Researcher: The target is a ribonuclease inhibitor from Otophysi, possibly just one domain: MILSSKKHPRSTVRLYDCGATDEDCASLTLALRSNPSHLRQLDLSLNKIGNSGVTLLSAVLEDPHCKLEKLRLSDCGVTDEGCAALVSALRSNPSHLKELNLSRNKLGQSGIKLLSDLKNDPHYKLKTLR

The starting design is a 94-residue minibinder: MSLEEIIEKYLKENYDDMEKVKEIEGDFKLYIYRNKENKYVIFVSYEKELKGGKKRKPKMLVIESENPTEEEIKELENIARIFIEAVIELEEEQ

Predicted starting complex, target first:
Amino acid sequence: MILSSKKHPRSTVRLYDCGATDEDCASLTLALRSNPSHLRQLDLSLNKIGNSGVTLLSAVLEDPHCKLEKLRLSDCGVTDEGCAALVSALRSNPSHLKELNLSRNKLGQSGIKLLSDLKNDPHYKLKTLR
Amino acid sequence: MSLEEIIEKYLKENYDDMEKVKEIEGDFKLYIYRNKENKYVIFVSYEKELKGGKKRKPKMLVIESENPTEEEIKELENIARIFIEAVIELEEEQ
């Protein structure tokens, strides 16, 4: 299958550590809405977008055309409320995500349980959860 | 650190032999780089000077793509433009 194999382009969208806010997440959601199928990796780590920012990004994650494989939100000011919104969005579109990084967020027991349940769900093919 | 220094550091840390293939400067700055392996990086950035001469960190989006078609690069550039134009519009309302 040499000549008929095509490598899918891999596109990573990253907000540089720039003091991005939840309003910047709204702008990013607008930009990504038109063609979410190009997105394979999204990294907003080190931007304090909070639960509000994560909730706005849920619209992209819920789109069945979204084929995101990696989501990194390390140290983003996410708590159990944002984690709940994120998990709900991922469950509505379960087929592609392989890596989720929420390290360095202040999650309580309910957030940790939601993530543990997601990792243990055989419907998901999640390989890495932090 | 200037935008140019940030970009140079990013490219040196992650890629070999990147060359700038497109540049737009004006209300925002957009740069596209490519190397011999057909890897692309798009930088789009906006910096608004606040009242009193204080400067905010630039807002910057980085889009990386491996072996894209020309059409795919145009689509990624459009994502960058929509993002930064929305950022500018929101900040001008303040």

How does it sit?

Modeller: Its fifth strand pairs with the target's backbone from R10 to Y16, while its second helix lies against the target's helix around S27 and A31. Binder L61, I63, I79 and F83 cover a hydrophobic patch made of target V13, L15, L28 and L32. All structures and outcomes here are computed, with no experiment behind them.

Researcher: Binder E64 pairs with target T12 and forms a salt bridge to R14. E72 touches target P9 and H38, E75 hydrogen-bonds to target N35 and H38, and A86 rests on target S27. Could E64->V/E72->R/E75->L/A86->Q weaken the interaction?

Modeller: Yes, it is predicted to weaken it greatly, and no reliable pose emerges. Removing the salt bridge and side-chain hydrogen bonds together may be responsible, but no single replacement can be blamed.

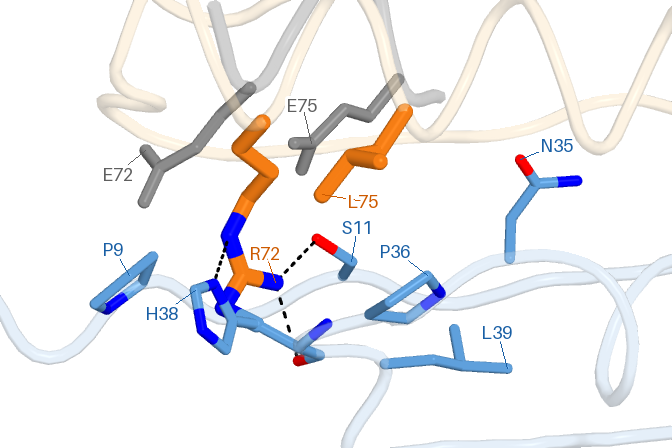
Binder E72->R/E75->L near target P9, N35 and H38, with old side chains gray, new ones orange and target residues blue. Here and below, any dashes link polar atoms that lie close in one sampled model; the text goes by what most predictions agree on, which may be fewer bonds.

Researcher: Binder L90, on the second helix, grazes target E23 and S27. Does L90->I give better affinity than the running best, the starting design?

Modeller: No, predicted affinity is about equal. Isoleucine settles against target E23, but that peripheral contact seems to add little, so the replacement is not kept.

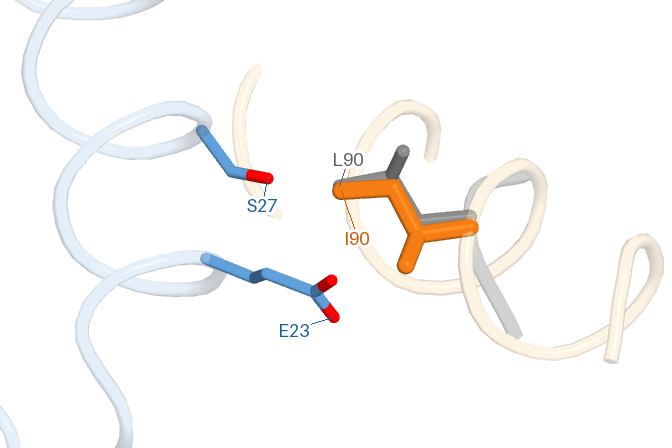
Binder L90->I beside target E23 and S27.

Researcher: On the same helix, F83 nestles against target L15, S27 and L28. How's binding affected by F83->Q?

Modeller: Very negatively, in the prediction. The candidate has no dependable placement, probably because a polar amide is a poor substitute for an aromatic ring among leucines.

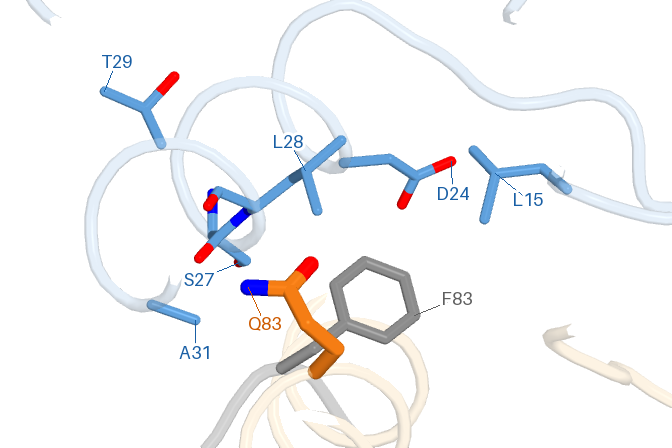
Binder F83->Q among target L15, S27 and L28.

Researcher: In the binder's strand, M60 pairs with and leans on target Y16, and L61 contacts target V13, L15 and L28. E72 meets target P9 and H38, while terminal Q94 has no lasting contact. Could M60->L/L61->W/E72->D/Q94->Y weaken the interaction?

Modeller: Yes, the expected loss is large, with no convincing complex. Tryptophan may be too bulky for the space L61 fills, though the accompanying replacements leave that uncertain.

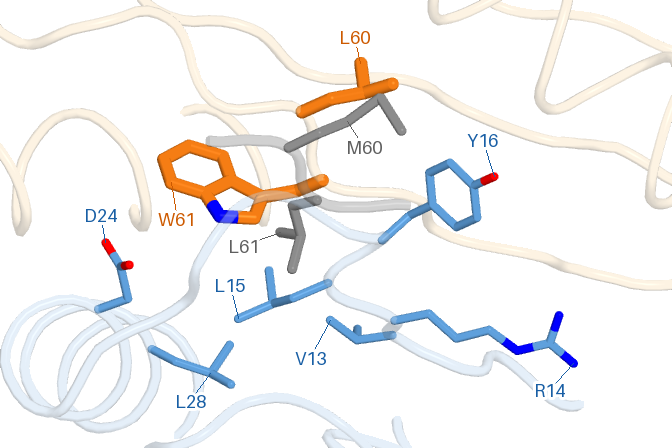
Binder M60->L/L61->W near target V13, L15, Y16 and L28.

Researcher: Binder K57 lies in a loop against target C18. Does K57->M improve on the running best's affinity?

Modeller: No, modelled affinity is much the same. Methionine only brushes target C18, which suggests that close packing there matters little.

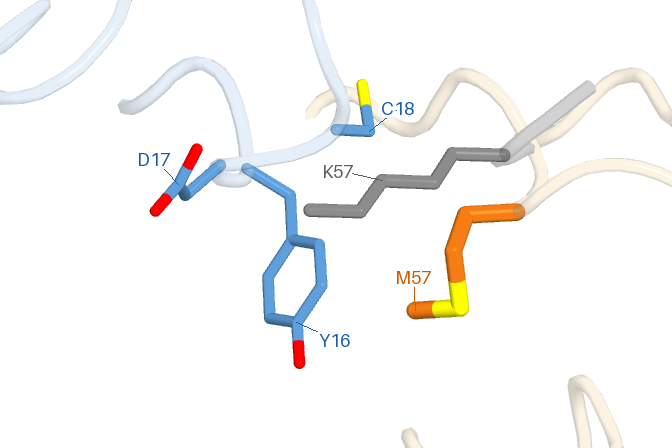
Binder K57->M beside target Y16, D17 and C18.

Researcher: Binder E66 makes a backbone hydrogen bond with target R10. What does E66->R do to binding?

Modeller: Little, by the prediction. The bond survives the charge reversal, presumably because it needs no side chain. Binder L61 loses contact with target L28 at no evident cost. The starting design remains the running best.

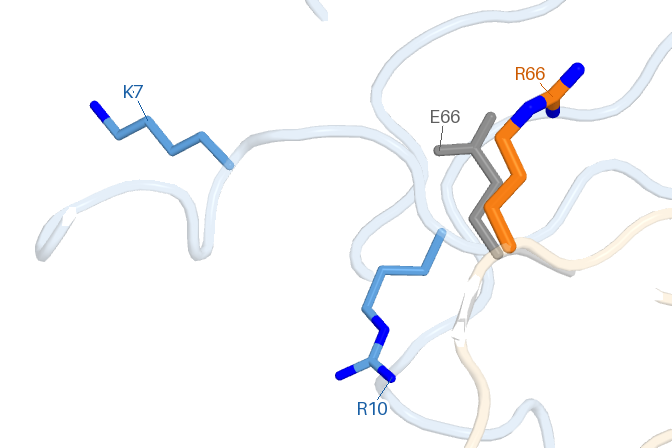
Binder E66->R near target K7 and R10.

Researcher: Binder V62 pairs with the backbone of target R14, and E75 hydrogen-bonds to target N35 and H38. L76 skims target S11 and H38, as L90 does target E23 and S27. Could V62->I/E75->H/L76->H/L90->Q weaken the interaction?

Modeller: Unlikely; it is predicted to stay similar. I62 keeps the pairing and Q90 hydrogen-bonds to target E23. However, both histidines make only faint contact, and the hydrogen bonds from binder positions 65 and 75 disappear. Gains and losses may cancel, and nothing is carried forward.

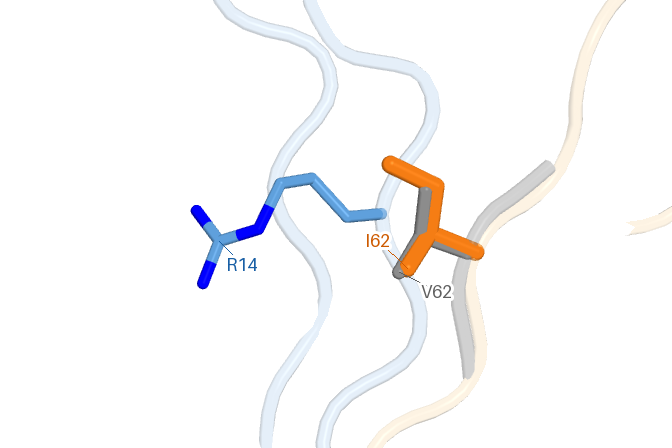
Binder V62->I beside target R14.

Researcher: Back to binder F83, against target L15, S27 and L28. Does F83->K give better affinity than the running best?

Modeller: No, predicted affinity is far poorer, and no trustworthy pose is found. Burying a charge among leucines is probably costly. Together with the glutamine result, this points to a need for a hydrophobic side chain.

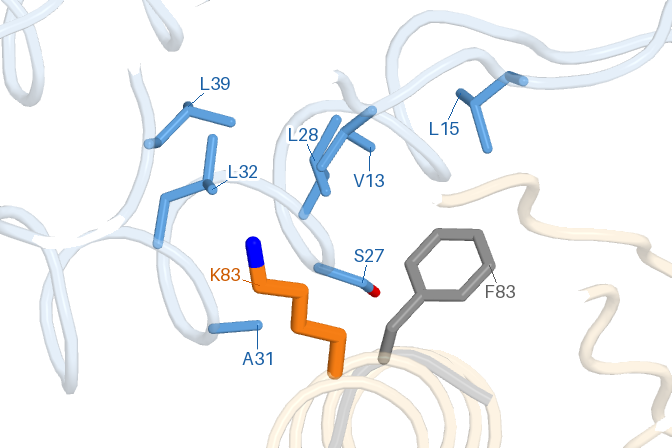
Binder F83->K among target L15, S27, L28 and A31.

Researcher: Binder V62 pairs with target R14, and I82 rests on target L30 and A31. L76 just reaches target S11 and H38, and L90 just reaches target E23 and S27. How's binding affected by V62->I/L76->H/I82->T/L90->I?

Modeller: Positively, according to the prediction, and this candidate becomes the running best. I62 adds contact with target Y16, I90 meets target E23, and H76 grazes target S11. T82 keeps the old packing and hydrogen-bonds to target N35. Binder I79 shifts from target A31 to N35, and S65 trades its hydrogen bond to target S11 for simple contact.

Threonine's methyl and hydroxyl plausibly suit this border between nonpolar and polar surface. It is also the only replacement absent from the earlier neutral candidates, but the gain could depend on the combination.

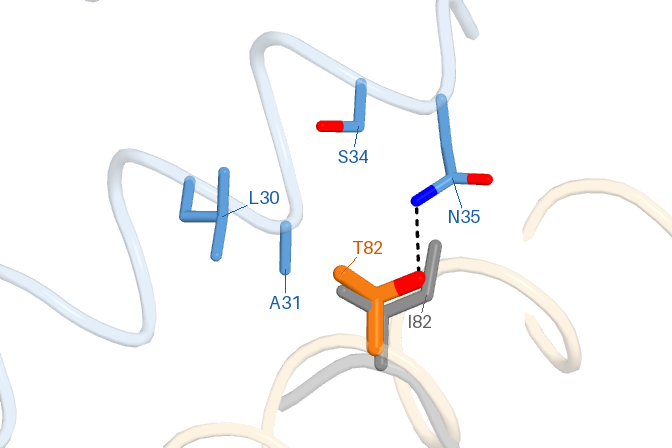
Binder I82->T near target L30, A31 and N35.

Researcher: In this new running best, E72 leans on target H38. Could E72->D weaken the interaction?

Modeller: Probably not; computed binding stays similar. The shorter acid contacts target P9 instead, and binder F83 picks up target D24. It looks like an even exchange, and E72 stays.

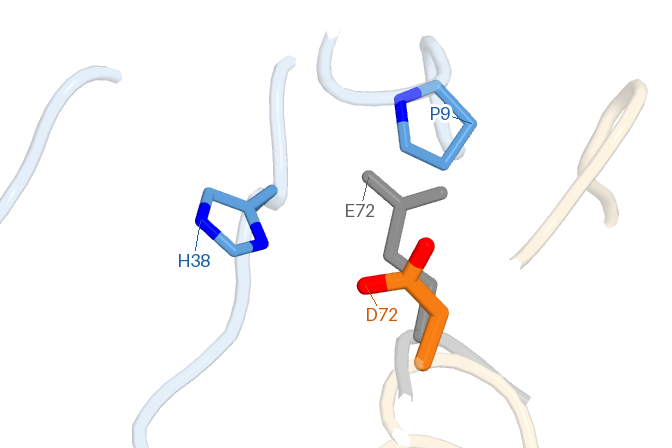
Binder E72->D beside target P9 and H38.

Researcher: Binder E75 now rests against target S37, without its original hydrogen bonds. Does E75->N give better affinity than the running best?

Modeller: Yes, better predicted affinity, so it is carried forward. Asparagine sits against target N35 and hydrogen-bonds to the backbone of N35 and P36. A likely reason is that its amide can donate to backbone carbonyls in this loop, which a charged glutamate cannot.

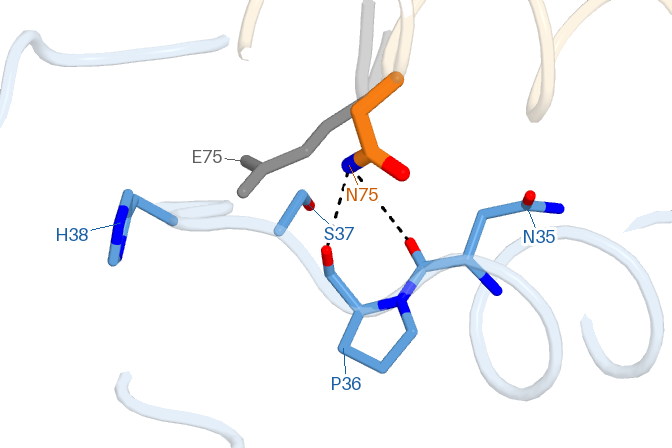
Binder E75->N beside target N35, P36, S37 and H38.

Researcher: On the binder's first helix, Y10 hydrogen-bonds to target R14. I63 contacts target V13, N78 brushes target N35, and A86 sits on target S27. How does binding respond to Y10->E/I63->Q/N78->L/A86->L?

Modeller: It is predicted to suffer badly, leaving no credible pose. Glutamine may disrupt hydrophobic packing, or leucine may crowd the target's helix. Both candidates that enlarge A86 fare very poorly, but neither isolates that change.

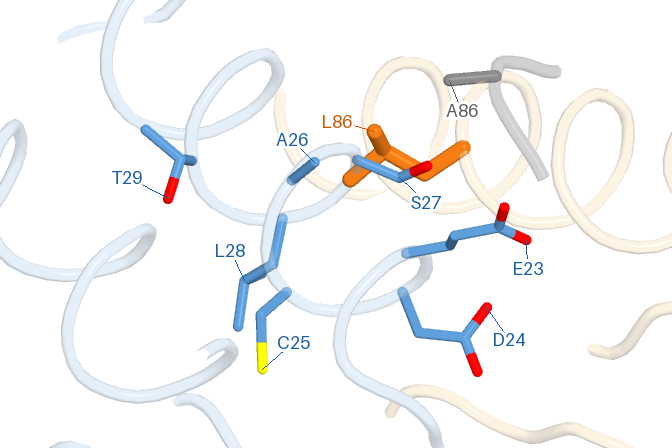
Binder A86->L laid onto the earlier design's pose, near target E23, D24 and S27.

Researcher: Binder I62 contacts target R14 and Y16, and E64 pairs with target T12 and bridges to R14. E66 now only skims target P9 and R10, while T82 meets target L30, A31 and N35. Could I62->V/E64->Q/E66->Y/T82->I weaken the interaction?

Modeller: Yes, weaker binding is expected, so the running best stands. The strand stays paired, Y66 bonds to the backbone of target R10, and H76 gains a hydrogen bond to target S11. But the salt bridge goes, along with side-chain packing at binder position 62 and the hydrogen bonds from positions 75 and 82 to target N35. Those losses probably outweigh the gains.

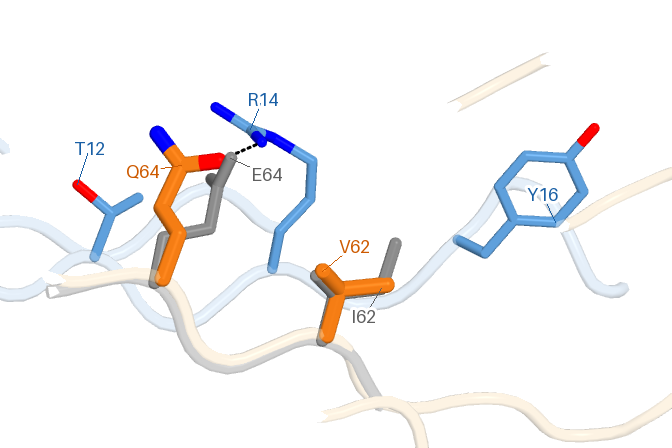
Binder I62->V/E64->Q near target T12, R14 and Y16.

Researcher: Binder A80, in the second helix, has no consistent contact with the target. Does A80->L give better affinity than the running best?

Modeller: No, modelled affinity is poorer, and alanine stays. Leucine makes no steady contact either. Binder Y10 gains contact with target Y16, while N75 loses its bond to the backbone of target N35. The extra bulk may nudge the helix, though direct contacts don't explain the result.

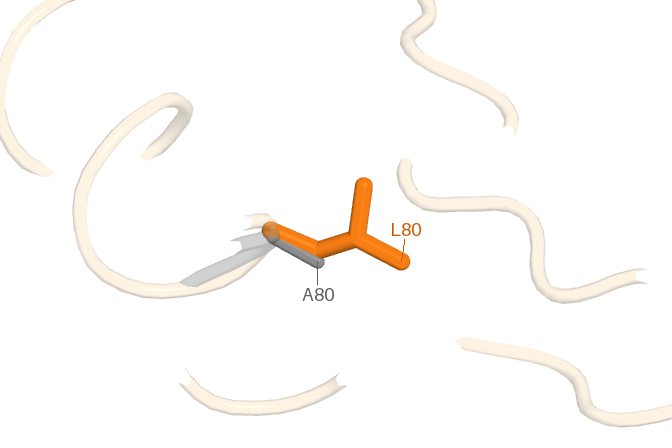
Binder A80->L, with no target residue close enough to be drawn.

Researcher: With N75 in place, binder E72 rests on target P9. How's binding affected by E72->D in this setting?

Modeller: It isn't, really, in the prediction. Aspartate makes only glancing contact with target P9 and H38, again suggesting that the acid's length matters little. The running best is unchanged.

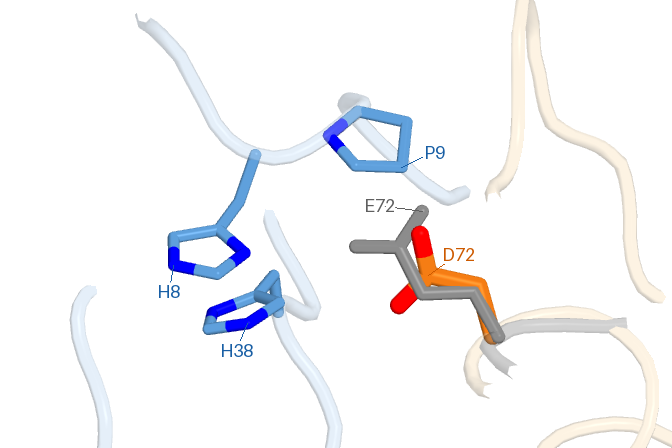
Binder E72->D near target H8, P9 and H38.

Researcher: Binder A86 places its methyl against target S27. Could A86->G weaken the interaction?

Modeller: Unlikely; predicted binding is similar, and the replacement is not kept. Glycine hardly reaches target S27, and T82 loses its hydrogen bond to target N35. Meanwhile, binder K59 and I79 gain contacts with target A20 and A31, respectively, which may compensate.

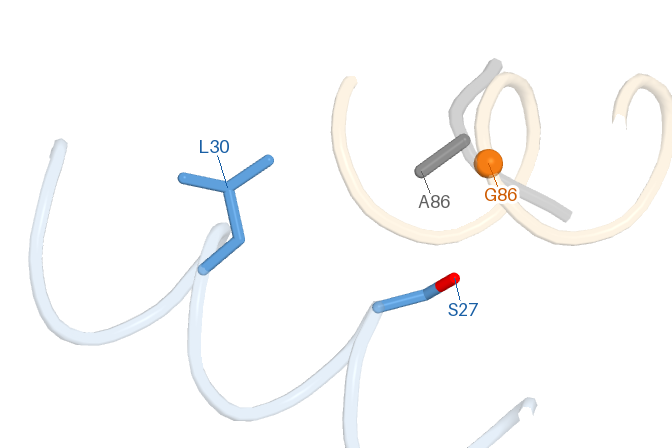
Binder A86->G beside target S27 and L30.

Researcher: Which design comes out best overall?

Modeller: The one carrying V62->I/E75->N/L76->H/I82->T/L90->I. It has a confidently modelled interface and is predicted to bind far better than the start.

Its sequence is: MSLEEIIEKYLKENYDDMEKVKEIEGDFKLYIYRNKENKYVIFVSYEKELKGGKKRKPKMLIIESENPTEEEIKNHENIARTFIEAVIEIEEEQ

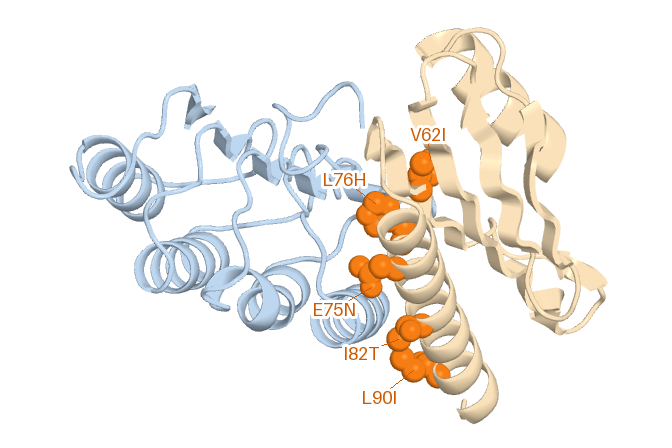
The whole final complex, with the target pale blue, the binder pale orange and side chains that differ from the start as orange spheres.

Researcher: What does this target want from a binder?

Modeller: The predictions favor a strand paired along target T12 to Y16, beside a hydrophobic core of binder L61, I63, I79 and F83. The evidence is clearest for keeping a large nonpolar side chain at 83. Around that core, binder K59 and E64 supply opposite charges to target D24 and R14, and binder Y10 hydrogen-bonds to that arginine.

They also favor asparagine at binder position 75, bonding to the backbone of the target's loop; this is the only gain traced to a single replacement. Isoleucines at 62 and 90, histidine at 76 and threonine at 82 are supported as a group. Binder positions 57 and 66 tolerate the replacements tried, and 72 accepts either acid.

The predictions argue against polar or charged side chains at binder position 83 and extra bulk at 80. More tentatively, since those replacements come in groups, they favor keeping 86 small and avoiding tryptophan at 61, a polar residue at 63 and loss of the acid at 64.